Substitutions in a minibinder against a Niemann-Pick type C2 protein

The target is Niemann-Pick type C2 sterol transporter 3 from Nematostella vectensis.

Target sequence: MLVPSSTKTIKYRDCGSQEGEIVGMDISPCDSEPCVLKRGTSVDGSLTFIPHEDLKRAKLSAHAIIDKLPLPLPIPSDACQGYGLSCPVDSGVKSMFKIHQAIESEFPVGNLTLKAAVTDSDTSQVVFCFEVDLEIA

Starting binder sequence: NELEKRKKMVLKAAALIVEFVRKNPGVTEEEIDTLLRLWSRMVEVVHDAPAFYAARGDFMGYLNKLKQ

Here is the predicted structure of the unmutated complex.
């Protein structure tokens, strides 16, 4: 019985992390770069980071950039709920931000750049910001 | 559930923008900005059903006008 599942450490671009630093990013399943995310399936993403300040309250925003069109994604904005963080997160503690996402059949096919940021709600500084190139099939 | 249905409508609307822009190279920057603004309102109010359906109506109305 074969149940293949491959996690890939992927390349990303930092787009303005201030109050933290990204250590690494993994996507599963992913067999290539850009990762090909199939509609009708789910993907798991994780981002390992180190906050530079205690993180009590944080807001997540994300956009899919398709053909240079920045389309905001309708995902929950409280970064402290449902993403694997136990807020408050202590400064200097390596932490993991996690998402499980269904790839809806309604979503546009093709190449996109996912741009996402978590902002500290108390300081208004960006904890981390990344861009990653993906393909939807 | 009803919230998940509204989220799917948001994703479908995104697909409609992409399709329109791909098929209509003469679309102006101002028209694109308006489409994105109307769509972003749908995202902003996705948790508020009455506001969401009003925003979706505004988006679809404008898109249909552009297609005429």
């Amino acid at each position: 019985m074969l149940v293949p599942s491959s996690t890939k450490t992927i390349k990303y671009r930092d787009c303005g992390s201030q109050e933290g630093e990204i250590v690494g990013m993994d996507i599963s399943p992913c067999d290539s770069e850009p990762c090909v995310l199939k509609r009708g399936t789910s993907v798991d993403g994780s981002l390992t980071f180190i906050p530079h300040e205690d993180l009590k309250r944080a807001k997540l925003s994300a956009h899919a950039i398709i053909d240079k069109l920045p389309l905001p994604l309708p995902i929950p904005s409280d970064a402290c709920q449902g993403y694997g963080l136990s807020c408050p997160v202590d400064s200097g503690v390596k932490s993991m931000f996690k998402i499980h996402q269904a790839i809806e059949s309604e979503f546009p096919v093709g190449n996109l750049t996912l741009k996402a940021a978590v902002t500290d709600s108390d300081t208004s500084q960006v904890v981390f910001c990344f861009e990653v190139d993906l393909e939807i099939a | 559930n009803e919230l998940e249905k509204r989220k799917k409508m948001v994703l479908k609307a995104a697909a409609l923008i992409v399709e329109f822009v791909r098929k209509n190279p003469g679309v102006t920057e101002e028209e694109i900005d308006t489409l994105l603004r109307l769509w972003s309102r749908m995202v902003e109010v996705v948790h508020d059903a009455p506001a969401f359906y009003a925003a979706r109506g505004d988006f679809m109305g404008y898109l249909n006008k552009l297609k005429q």

All structures and outcomes here are computed rather than measured, with each effect judged from how a predicted interface is rated.

The first design combines A14M in the binder's first helix with S40I in its second. A14 only grazes the target's L71 and P108, and S40 grazes its P72. The pair is predicted to be helpful and becomes the current lead. M14 rests against target L71, F107 and P108, I40 covers P72, and the binder's R22 gains a hydrogen bond to the backbone of target V109. Larger nonpolar side chains probably fill space over this hydrophobic surface, though neither can be credited alone.

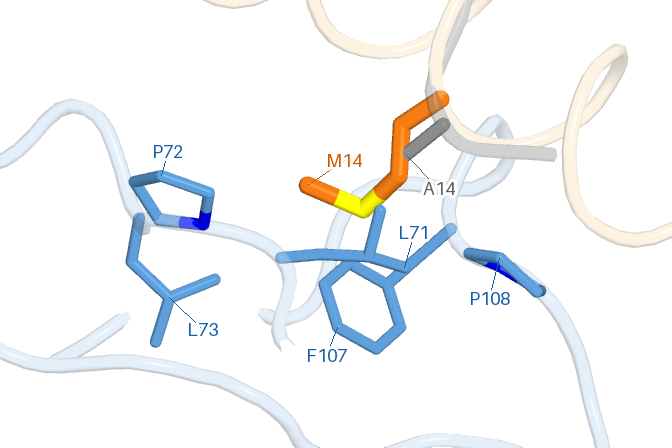
A14M near target L71, F107 and P108, with the old side chain in gray, the new one in orange and target residues in blue. In every panel, a dashed line is a polar contact in that particular model; the text counts only contacts that most of the models share.

Next come E4S and I17L, both in the first helix. E4 has no lasting contact with the target, while I17 brushes target L69. The calculation favors this design, which takes over as the current lead. S4 still makes no steady contact and L17 still only brushes L69, so the contacts do not explain the gain.

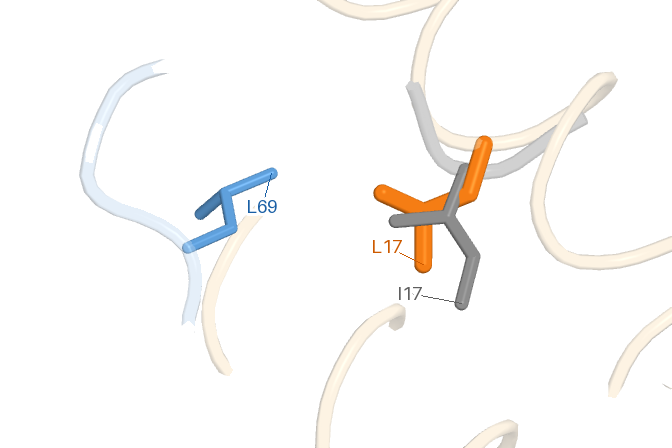
I17L beside target L69.

K7S replaces a first-helix lysine that has no steady partner on the target. It is predicted to be harmless, with no gain, and is not kept. Serine finds no partner either, suggesting that the position contributes little in this pose.

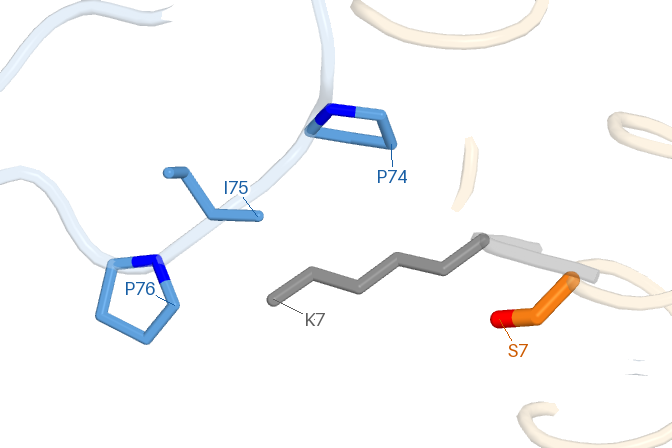
K7S near target P74, I75 and P76.

L11V and A15G shrink two first-helix residues, which lie against target E104 and P108 respectively. The calculation is indifferent, and the current lead stays. V11 meets target E104, E106 and F107, and the binder's K8 and K12 settle against E104 and E106, but G15 only skims E106 and P108. Small gains and losses may cancel.

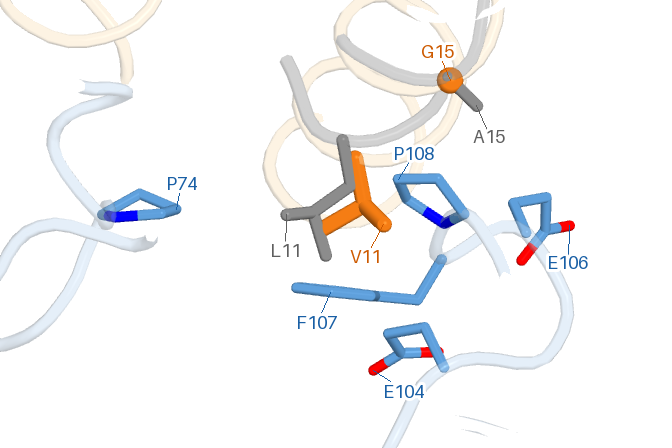
L11V and A15G near target E104, E106, F107 and P108.

Another first-helix design pairs L11I with V18R. L11 contacts target E104, and V18 sits against target I66 and P108. The combination is predicted to be very harmful and is dropped. No reliable bound arrangement emerges, so the new contacts are unknown. A long, charged arginine plausibly fits poorly in valine's nonpolar site, although the isoleucine is not tested separately.

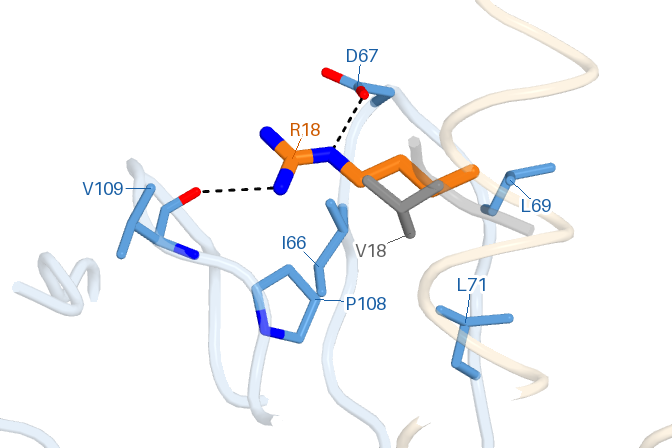
V18R among target I66, D67, L69 and P108.

L11A trims the leucine that leans on target E104 down to a methyl side chain. The substitution is predicted to be harmless but is not adopted. A11 touches E104 and E106, and the binder's K12 also reaches E106. Leucine's full bulk seems dispensable here.

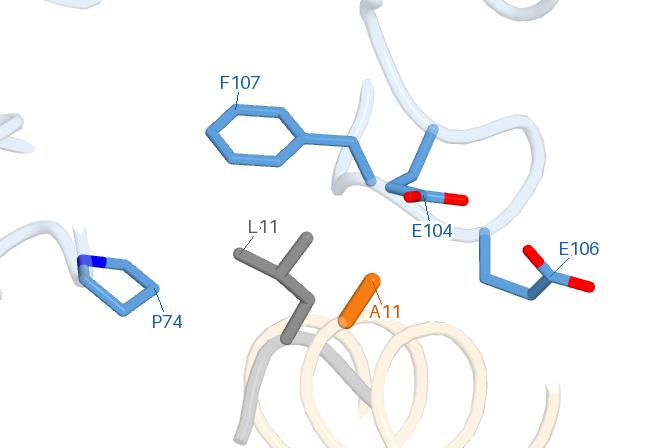
L11A near target E104, E106 and F107.

In the second helix, L36F and I40L are tried together. L36 lightly touches target P70 and L71, and I40 rests on target P72. This design is disfavored by the calculation and set aside. F36 packs more fully on P70 and L71, L40 still covers P72, and the binder's L11 and K12 pick up target P74 and E106. These contacts do not account for the decline, and they show that more contact need not mean a better prediction.

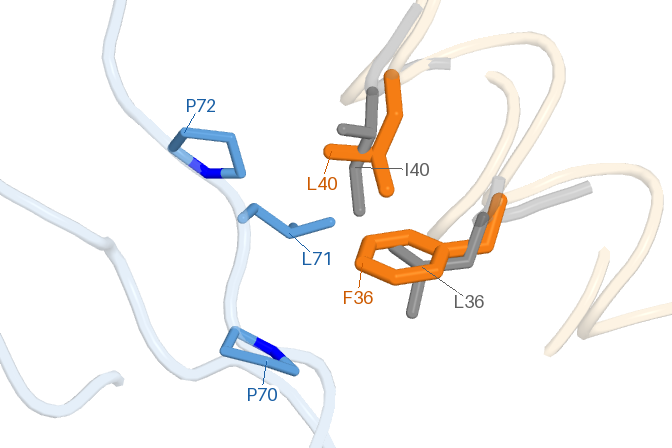
L36F and I40L along target P70, L71 and P72.

M14I and V43W alter one residue in each helix. M14 spans target L71, F107 and P108, whereas V43 has no steady contact in the current lead. The pair is predicted to be harmful and is discarded. W43 reaches target P74, but I14 retains only P108, which the binder's A15 no longer packs against. The shorter, branched isoleucine may lack methionine's reach, though the bulky tryptophan could also be responsible.

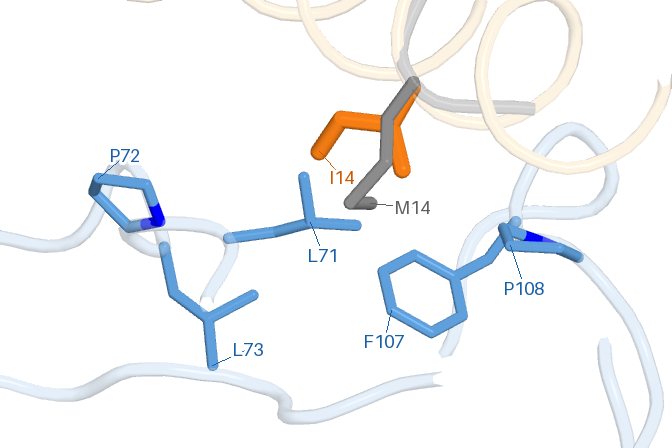
M14I near target L71, F107 and P108.

L36Y puts tyrosine in place of the second-helix leucine that skims target P70 and L71. The predicted effect is neutral, leaving the current lead unchanged. Y36 packs on both residues and hydrogen bonds to the P70 backbone, while the binder's L11 and K12 gain target P74 and E106. The new bond may do little more than replace one to water. A ring evidently fits here, which casts some suspicion on I40L in the earlier pair without isolating it.

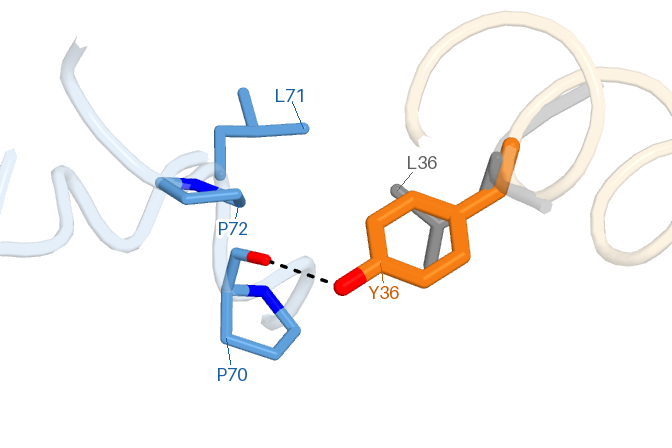
L36Y beside target P70, L71 and P72.

A15D and V18F change neighboring turns of the first helix, where A15 meets target P108 and V18 meets I66 and P108. The calculation strongly disfavors the design, which is not kept. The model cannot place this binder with confidence. Aspartate would bring a charge against proline and near the acidic target E106, while phenylalanine may crowd valine's site. Either could be enough.

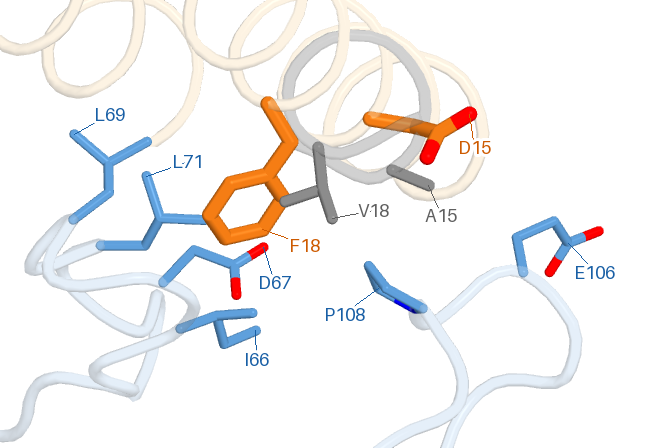
A15D and V18F near target I66, L69, E106 and P108.

L11E introduces an acid at the first-helix position that touches target E104. This single substitution is predicted to be very harmful and is rejected. No trustworthy pose results. Repulsion from target E104 and E106 is a likely cause, along with the cost of putting a charge near F107. The tolerance of valine and alanine suggests that chemistry matters more than size here.

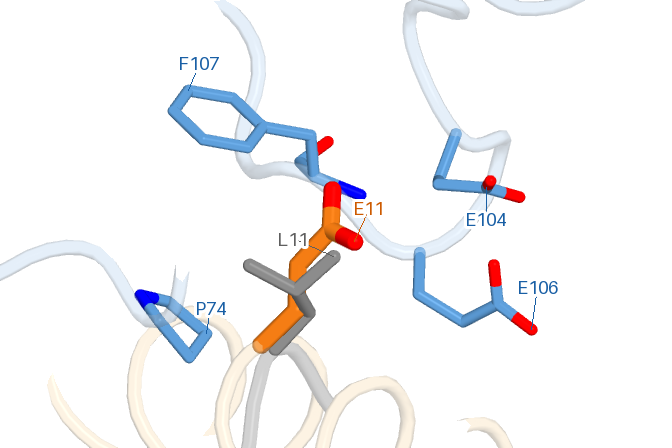
L11E laid onto the earlier design's pose, near target E104, E106 and F107.

K8A and L17V shorten two first-helix side chains. K8 brushes target E104 and E106, and L17 brushes target L69. Together they are predicted to be harmful, so the current lead stands. A8 keeps only a faint touch on E106, and V17 still grazes L69. Losing a positive charge near the glutamates could matter, as could valine's weaker preference for helices, but the design cannot separate the two.

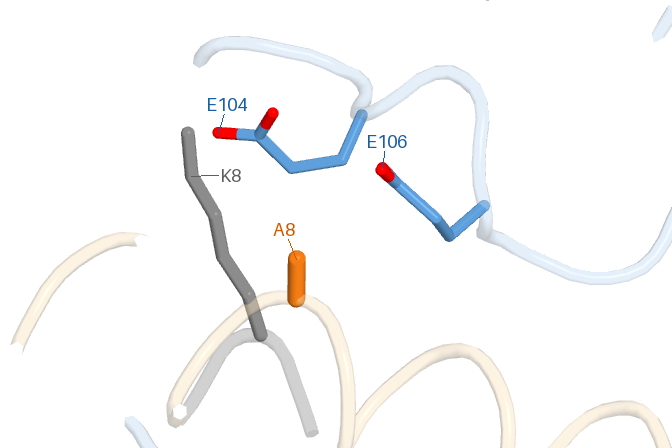
K8A near target E104 and E106.

W39Y exchanges one aromatic residue for another in the second helix, where tryptophan lies over target L71 and P72. It is strongly favored by the calculation and becomes the current lead. Y39 preserves that packing and adds a hydrogen bond to the P72 backbone. The binder's L11 gains target P74 and K12 gains E106, although V18 lets go of P108. Tyrosine probably succeeds by satisfying a backbone carbonyl while still covering the nonpolar surface around it.

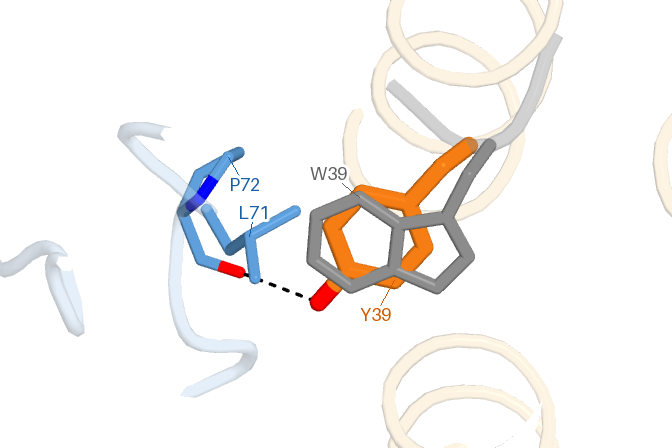
W39Y over target L71 and P72.

The next design combines K7I and Y39Q. In the current lead, K7 of the first helix now rests on target P74, and Y39 packs on L71 and P72 while bonding to the P72 backbone. The calculation disfavors the pair, and it is dropped. I7 keeps P74, but Q39 hardly reaches P72 and makes no hydrogen bond. The binder's V21 gains target L69, while K12 loses E106 and R22 loses its bond to V109. The weakened contact at position 39 is the likelier cause, though it is not isolated.

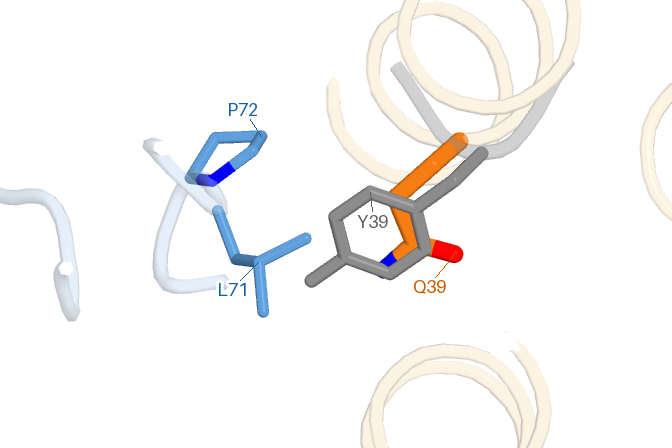
Y39Q near target L71 and P72.

Y39R replaces the same tyrosine, with its packing on target L71 and P72 and its backbone bond, by arginine. This is predicted to be harmless, though tyrosine stays. R39 lies along L71 and also bonds to the P72 backbone, while the binder's R22 loses its bond to target V109. Tyrosine and arginine share the P72 bond that tryptophan and glutamine lack, suggesting that it matters more than a ring.

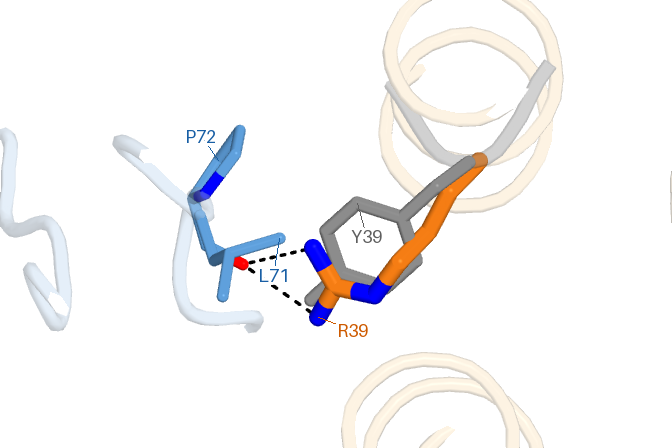
Y39R near target L71 and P72.

K8R changes the first-helix lysine that now lies against target E106. The calculation has no real preference, and lysine is retained. R8 touches both E104 and E106. Either long, positive side chain seems to suit this acidic patch.

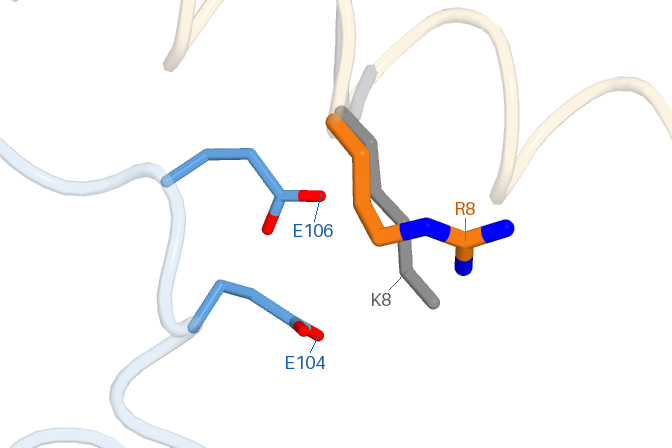
K8R beside target E104 and E106.

L17M replaces a first-helix leucine that, in the current lead, contacts target L71. It is predicted to make little difference and is not carried forward. M17 contacts target L69 instead, and the binder's L36 settles on P70. One nonpolar contact appears to stand in for another.

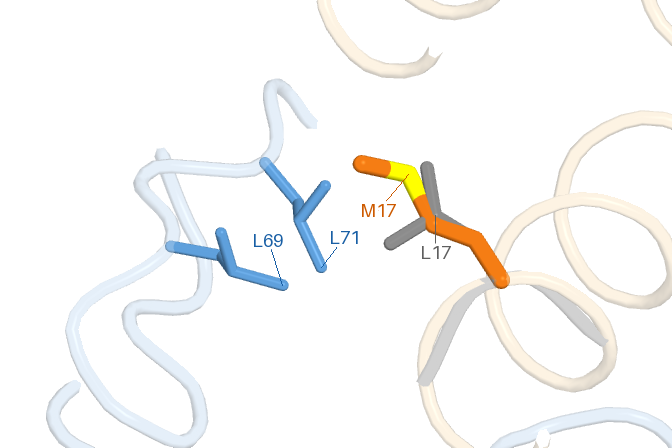
L17M near target L69 and L71.

V10Y and L11R enlarge adjacent first-helix residues. V10 touches target P74, while L11 now nestles among P74, E104, E106 and F107. The design is predicted to be very harmful and is discarded. Y10 keeps P74, and R11 touches E104 and forms a salt bridge with E106, as does the binder's K8. However, position 11 loses P74 and F107, K7 loses P74, and M14 and A15 lose P108, although V18 regains it. The salt bridges apparently cannot make up for the disturbed nonpolar packing, which either substitution might cause.

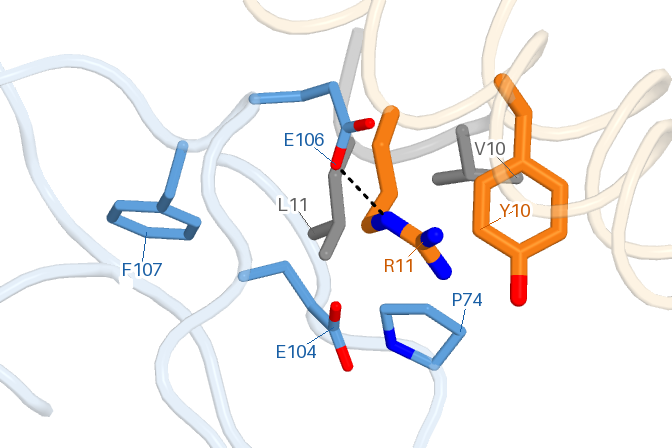
V10Y and L11R near target P74, E104, E106 and F107.

L11V is tried alone, shortening the leucine that contacts target P74, E104, E106 and F107. The prediction is essentially unchanged, and leucine stays. V11 holds on to E104 and F107, the binder's K8 shifts from E106 to E104, and V18 and L36 pick up target P108 and P70. Small adjustments seem to accommodate a smaller nonpolar residue.

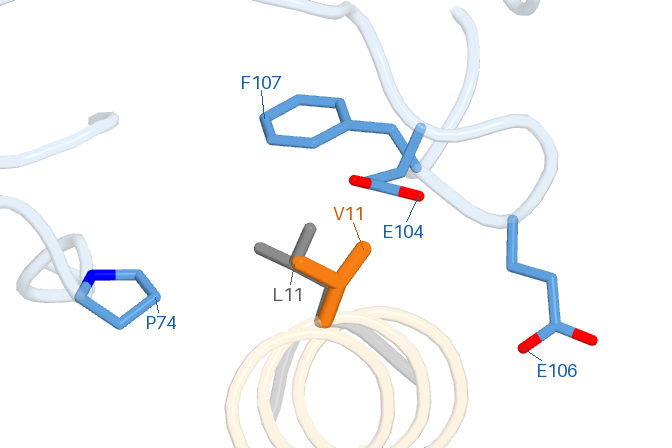
L11V near target P74, E104, E106 and F107.

The best design overall carries E4S, A14M, I17L, W39Y and S40I. It is strongly favored over the starting binder, and its interface is predicted with confidence.

Final binder sequence: NELSKRKKMVLKAMALLVEFVRKNPGVTEEEIDTLLRLYIRMVEVVHDAPAFYAARGDFMGYLNKLKQ

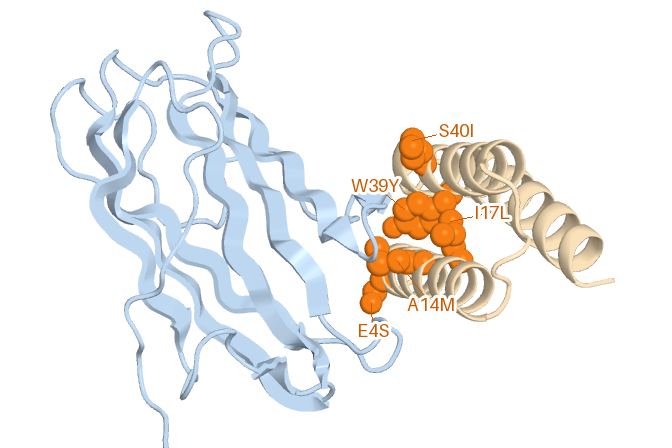
The final complex, with the target in pale blue, the binder in pale orange and side chains that differ from the start as orange spheres.

Against this target, the predictions favor nonpolar coverage of L71, P72, P74, F107 and P108, supported by well-placed hydrogen bonds to the backbone. The clearest preference is at binder position 39, for a side chain that packs on target L71 and bonds to the P72 backbone, as tyrosine and arginine do. Methionine at 14 and isoleucine at 40 are favored as a pair, and leucine or methionine suits 17. Position 11 accepts leucine, valine or alanine. Lysine or arginine at 8 suits the target's E104 and E106, and the binder's R22, never varied, forms a salt bridge with target D67 and bonds to the V109 backbone.

The predictions argue most directly against an acid at binder position 11. On evidence from paired substitutions only, they also favor keeping 15 small and uncharged, keeping 18 compact and nonpolar, and avoiding tyrosine at 10 with arginine at 11. Extra contacts at 36 bring no predicted gain, and new salt bridges appear to be a poor trade for the packing around target F107 and P108.